# Shaping a minibinder for a COQ10 START domain protein

The target is a coenzyme Q-binding protein COQ10 START domain-containing protein, and the sequence here may be just one domain of it. The binding site spans an exposed tryptophan on a strand, an acidic loop, and a proline-bearing loop that leads into a helix.

Target sequence: MAGHTDNSIVIDAPLDLVWDMTNDLAGWPGLFSEYAAVEILEDTTGEQGREITFRLTMHPDEDGNVWSWVSKRVPDPRRRQVRAHRVETGPFEYMNIYWEYKPEGDGVRMRWVQDFHMKDTAPVSDDGMTEHLNRNTAVQMQLIKRKVEEAAARAKTAAGR

Starting 80-residue minibinder: MSPFDLVLEFYRSPGFFELLRSLGARAPTDPEARRELAFALRFYKSTQFALEASGDTSDTRPEIEAALDEIIALLERLLA

Here is the predicted structure of the unmutated complex.
């Protein structure tokens, strides 16, 4: 019926570093392989805390098409949770995102959940998109893990001096 | 059994090809319709690449490959 993904990875780095790097939207082009740019459209604080509306732009695909959409993101630093959704939904009826960060061993388990439904008129099914997102999210999480762990290693070297 | 069997489910669904052709008919004057087709083309090309890179040995693989070829060929014609 609807699509659901739930992917996680353990990042061997301090929780504050994992949180800070993965929530630094301006740094996302260096963290994710797919994103070419992020533009902050609105960054306000209200009753639910900080809310960020931003435009994501991907690198051009092989046919030269550039994909871009607006999302809203609500980080909760006390709970180490993030909720987000696409404002410009494109082929989705809705796309809701949840990130969670929990200590695990000496590292942090970062969890990325996607709850979505494709429009009835979309040329891709919920099940098709679920399989696609599971593949792509797994790749992106491995890249994030590598980038954050590299930053952690550099921070240890700097601090040890 | 194959995670790619999902392609066959949508490929066989009633109205799938009519949806694509309807988008194609709108695409010359409707940027949203054109972008829906471009999205689909990217999606099915990505799926084709993943299948080619996989070790998938399911009995349905030839049928999935044929479906992807047909979908991609149609999408390319509609976007031309």
């Amino acid at each position: 019926m609807a699509g659901h993904t739930d992917n996680s990875i353990v990042i061997d780095a301090p929780l504050d570093l994992v949180w800070d790097m993965t929530n630094d939207l301006a740094g996302w082009p260096g963290l994710f392989s797919e994103y070419a740019a992020v533009e902050i459209l609105e960054d306000t604080t209200g009753e639910q805390g900080r809310e960020i509306t931003f435009r994501l732009t991907m690198h051009p695909d092989e046919d030269g098409n550039v994909w871009s959409w607006v999302s809203k993101r609500v980080p909760d630093p006390r709970r180490r949770q993030v909720r987000a959704h696409r404002v410009e939904t494109g082929p989705f009826e809705y796309m809701n995102i949840y990130w969670e960060y929990k200590p695990e061993g000496d590292g942090v388990r970062m969890r990325w959940v996607q709850d979505f439904h494709m429009k009835d008129t979309a040329p891709v099914s919920d099940d098709g998109m679920t399989e696609h997102l599971n593949r792509n999210t797994a790749v992106q999480m491995q890249l994030i893990k590598r980038k954050v762990e590299e930053a952690a290693a550099r921070a240890k070297t700097a601090a040890g001096r | 059994m194959s995670p790619f069997d999902l392609v066959l489910e949508f490929y066989r669904s009633p109205g799938f090809f009519e949806l694509l052709r309807s988008l194609g008919a709108r695409a010359p004057t409707d940027p949203e319709a054109r972008r829906e087709l471009a999205f689909a083309l990217r999606f099915y090309k990505s799926t084709q690449f993943a299948l080619e890179a996989s070790g998938d040995t399911s009995d349905t693989r030839p049928e999935i490959e044929a479906a992807l070829d047909e979908i991609i060929a149609l999408l390319e014609r509609l976007l031309a």

Every structure and binding outcome here is a computed prediction, with nothing measured at the bench. Mutations are always in the binder, and each variant is compared with the reference, the best design so far.

## Around the target's P123 loop and W67

Would L19K+A38L tighten or loosen the grip on the target? Loosen it greatly, the model predicts. In the reference, binder L19 on helix 2 rests against target P123, and binder A38 on helix 3 meets target W67. The variant has no reliable placement, so either the new charge or the added bulk could be responsible.

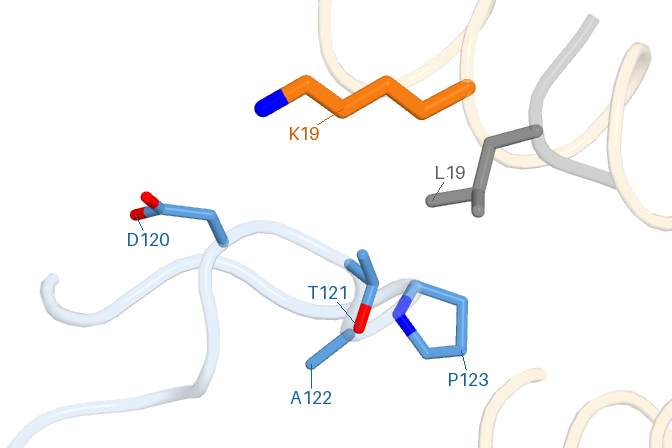
L19K overlaid on the reference pose near target T121 and P123, with the old side chain gray, the new one orange and target residues blue. Each close-up shows one of several predicted models, with close polar atoms joined by dashes; the text follows the consensus of the predictions, so the two can differ.

What is the verdict on F10Y+Y44K? Strongly detrimental to predicted binding. Binder F10 lies against target S125, while binder Y44 hydrogen-bonds to the backbone of target P123. Lysine may be a poor substitute for that rigidly held donor, but the variant's pose is uncertain and the mutations cannot be separated.

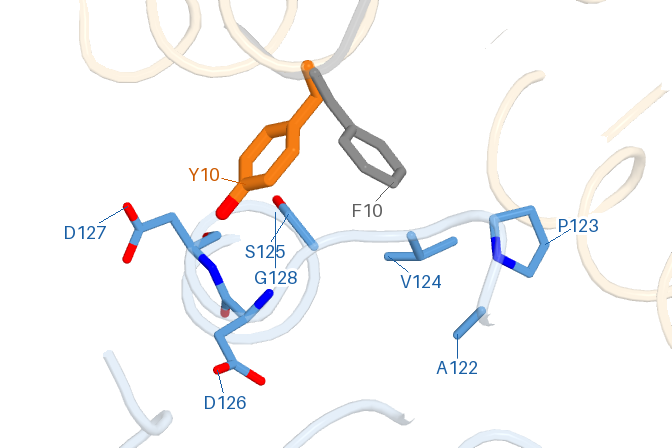
F10Y overlaid on the reference pose beside target residues A122 to G128.

Is L19G+Y44W something I'd regret ordering? Probably, as predicted binding gets much worse. Both original side chains engage target P123. Glycine removes a nonpolar contact and tryptophan replaces the phenol with a larger ring, plausibly undermining the hold on this loop, though no dependable complex emerges to check.

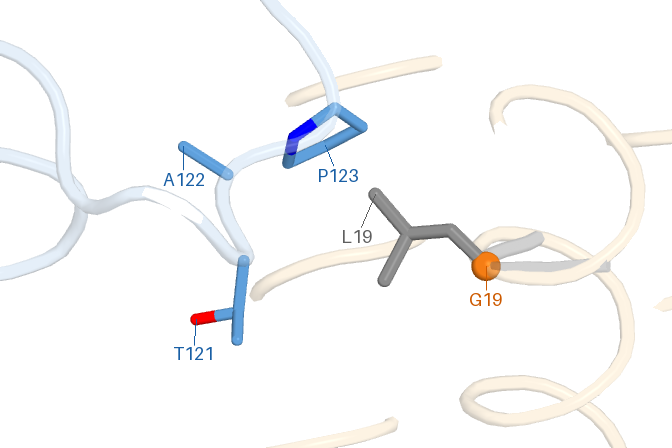
L19G overlaid on the reference pose near target T121, A122 and P123.

Consider F10Q+A38L: does it raise, lower or preserve predicted binding? It lowers it sharply. The ring beside target S125 becomes a polar amide, and the methyl against target W67 becomes a branched chain. The model cannot settle on a pose, and this pair alone cannot tell us which change matters.

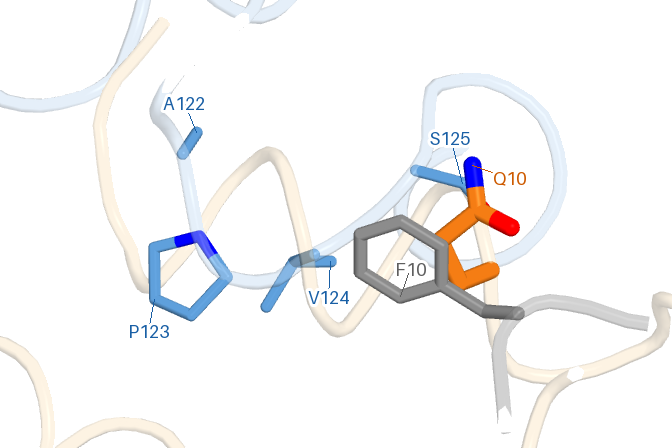
F10Q overlaid on the reference pose beside target residues A122 to S125.

Would A38G tighten or loosen the grip? Loosen it considerably, by prediction, leaving no trustworthy pose. Glycine deletes the methyl that touches target W67 and also tends to destabilize helices. Either effect could be costly in binder helix 3, which supplies most of the interface.

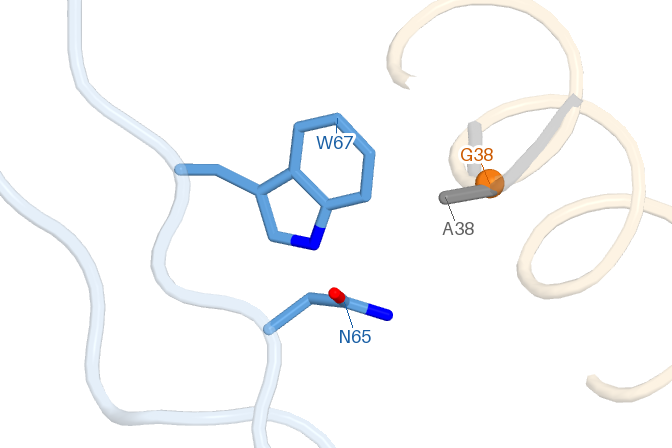
A38G overlaid on the reference pose near target N65 and W67.

## The central patch and binder helix 1

And the verdict on F39L+R42M? Very detrimental, according to the model. Binder F39 nestles among target W67, P91, M118, V124 and M129, while binder R42 lies along target M58, D61 and W67. The variant cannot be placed with confidence. Leucine may underfill the hydrophobic patch, and methionine gives up a positive charge beside an aspartate.

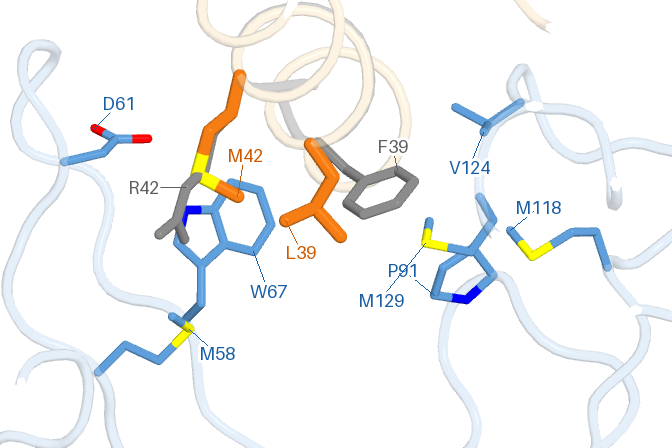
F39L+R42M overlaid on the reference pose among target M58, D61, W67, P91, M118, V124 and M129.

Would I regret ordering L6N+Y44V? Probably, since binding is expected to fall steeply. Binder L6 leans on target D127, and valine cannot reproduce the hydrogen bond from binder Y44 to target P123. Both replacements are also weak helix formers, but without a credible pose these explanations remain guesses.

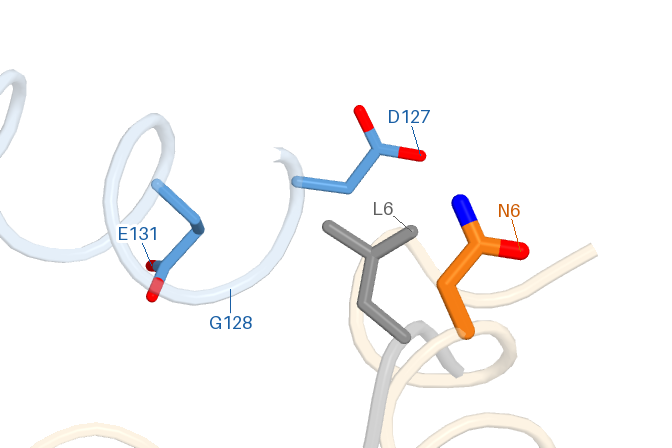
L6N overlaid on the reference pose near target D127, G128 and E131.

Consider F10Q alone: does it raise, lower or preserve binding? It raises predicted binding greatly, and this variant becomes the reference. Where phenylalanine presses against target S125, glutamine only grazes target V124 and S125. A flexible polar side chain may suit this edge better, although such light contacts hardly explain the size of the gain. The result also points to A38L as the liability in F10Q+A38L.

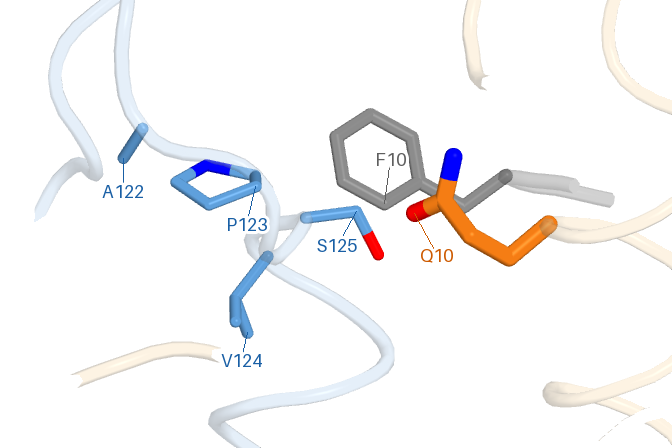
F10Q beside target A122, P123, V124 and S125.

## The tryptophan rim and acidic flanks

Would R35S+A38K tighten or loosen the grip? Tighten it, the model says, and both mutations join the reference. Binder position 35 largely withdraws from target W67, while the new K38 keeps alanine's contact with that ring and extends to target N65. Lysine's unbranched stem may lie along the tryptophan more comfortably than leucine's fork, but neither mutation is tested alone. Binder E76 also ends up near the similarly charged target D63.

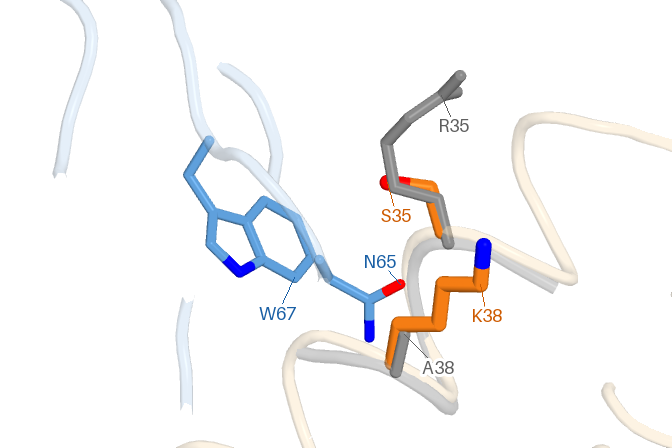
R35S+A38K beside target N65 and W67.

What is the verdict on L6V+F49R? Beneficial for predicted binding, so both are carried forward. Binder V6 retains the contacts leucine has in the reference, with target D127 and E131, and adds target G128. Binder F49 has no consistent partner, whereas R49 forms a salt bridge with target E62.

Other contacts shift too. Binder F4 replaces P3 against target E131, binder F39 reaches target P123 as binder L19 and L20 leave it, and binder Y44 meets target V124. The salt bridge is an appealing explanation, but the gain belongs to the pair.

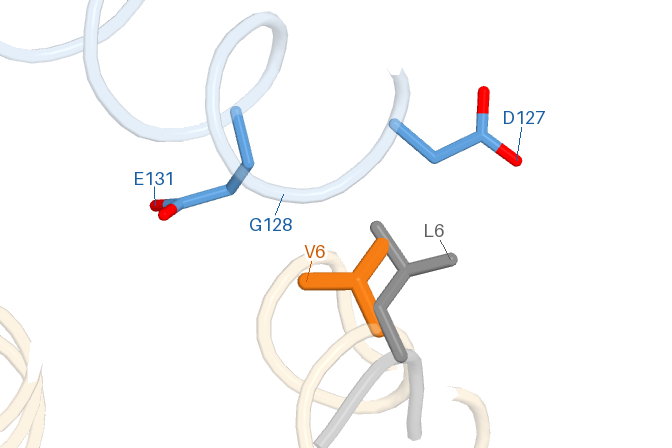
L6V beside target D127, G128 and E131.

Is K38T+L41Y an order I'd regret? Probably, because modelled binding is far weaker. In the reference, binder K38 lies against target N65 and W67, and binder L41 just brushes target D63. The variant docks differently, with neither new residue in sustained contact. Short, branched threonine may serve the tryptophan poorly, though the bulky tyrosine could equally be responsible.

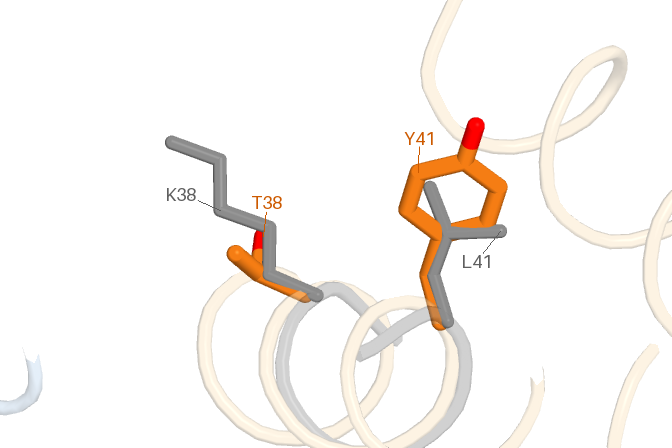
K38T+L41Y with the reference binder overlaid on the variant's pose, and no target residue near enough to draw.

## Along the proline loop and into the target helix

Consider E36R+A40K: is binding raised, lowered or preserved? Lowered substantially, in the prediction. Binder E36 and A40 both sit against target P123. Their replacements appear in a different pose, each forming a salt bridge with target E131, with binder K40 also near the positive target R135. New salt bridges need not compensate for losing the original fit.

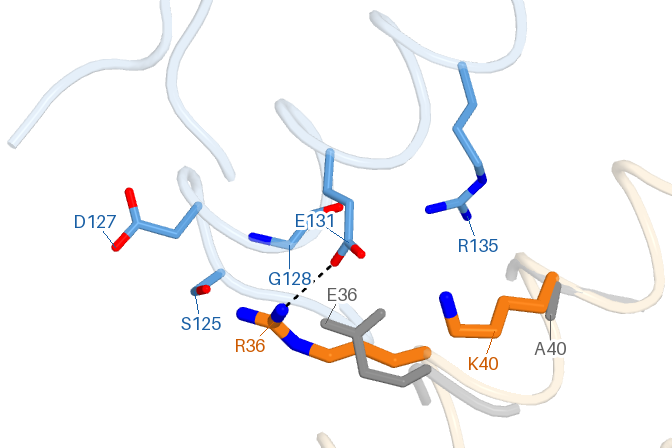
E36R+A40K near target D127, E131 and R135, with the reference binder overlaid on the variant's pose.

Would A40I+L41Y tighten or loosen the grip? It is predicted to loosen it severely, with no convincing pose. Binder A40 may fit against target P123 too snugly to allow isoleucine. However, tyrosine again replaces the leucine near target D63, so the cause stays ambiguous.

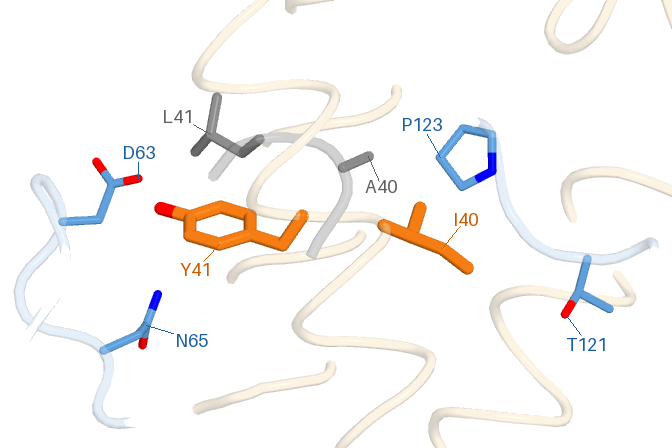
A40I+L41Y with target D63, N65, T121 and P123.

The verdict on L23K+K38M? Neutral for predicted binding, so the reference stands. Binder L23 only skims target T121 and P123, whereas K23 hydrogen-bonds to the T121 backbone. Binder M38 keeps the contacts with target N65 and W67, while binder F39 loses target M118. This suggests that an unbranched shape matters more than charge at position 38, unless the two mutations offset each other.

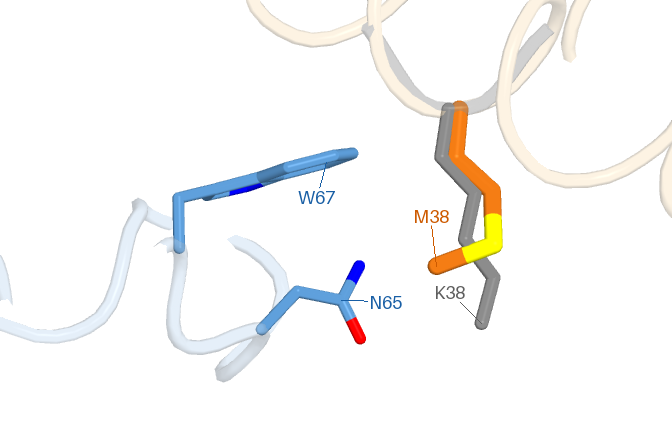
K38M beside target N65 and W67.

Would I regret ordering E36Y? Not really: predicted binding is about the same, and the mutation is not kept. Glutamate contacts target P123, while tyrosine spreads over target P91, T121, A122 and P123 and hydrogen-bonds to target K119 and the G90 backbone. Binder L19 regains target P123, but binder F39 loses it and binder Y44 loses target V124. Gains at the edge may be cancelled by losses at the center.

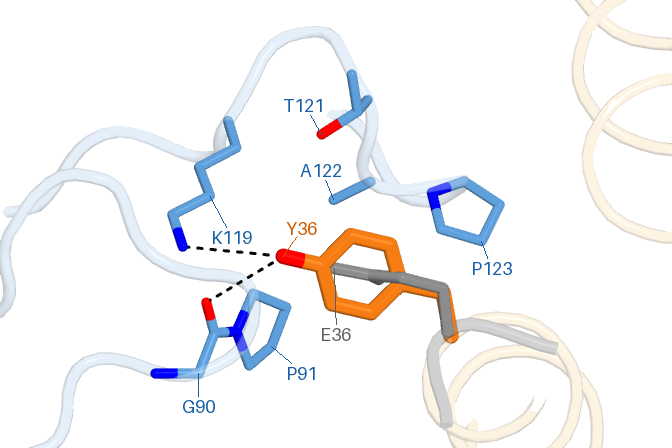
E36Y among target G90, P91, K119, T121, A122 and P123.

Consider E9N: does it raise, lower or preserve binding? It roughly preserves it in the model, and the reference is unchanged. Binder E9 sits near the likewise negative target D127. Asparagine removes that pairing but finds no lasting partner, suggesting that the repulsion costs little.

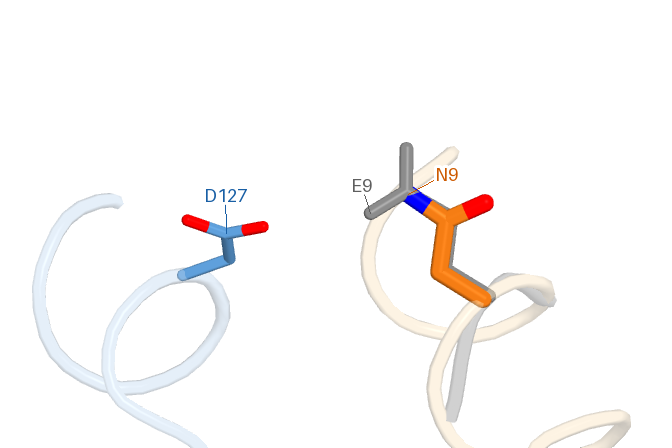
E9N near target D127.

## What this target wants from a binder

The best design carries L6V+F10Q+R35S+A38K+F49R and is predicted to bind far better than the start.

Its sequence: MSPFDVVLEQYRSPGFFELLRSLGARAPTDPEARSELKFALRFYKSTQRALEASGDTSDTRPEIEAALDEIIALLERLLA

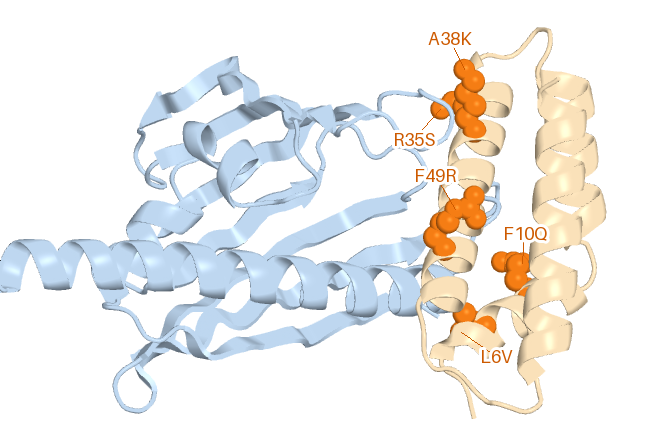
The whole final complex, with the target pale blue, the binder pale orange and side chains that differ from the start as orange spheres.

In this confidently modelled complex, binder helix 3 carries the interface. Its aromatic F39 and F43 cover the hydrophobic surface around target V124 and M129. Binder A40 and Y44 hold target P123, and binder R42 spans target M58, D61 and W67. The predictions favor keeping this core, though F43 is never varied and the others change only in pairs.

Around the core, they favor glutamine over phenylalanine at binder position 10, the only gain traced to a single mutation. In the final model it hydrogen-bonds to the backbone of target S125. Binder position 38 appears best served by a long, unbranched lysine or methionine against target W67. Positive binder residues K45 and R49 complement target D63 and E62, and a compact V6 fits against the target helix.

The predictions argue against glycine or leucine at binder position 38. With less certainty, because these changes come in pairs, they also discourage threonine there, enlarging A40, tyrosine at 41, and replacing L19 or Y44. Extra hydrogen bonds at the rim, or relief of the like-charge pairing at target D127, bring no clear predicted benefit.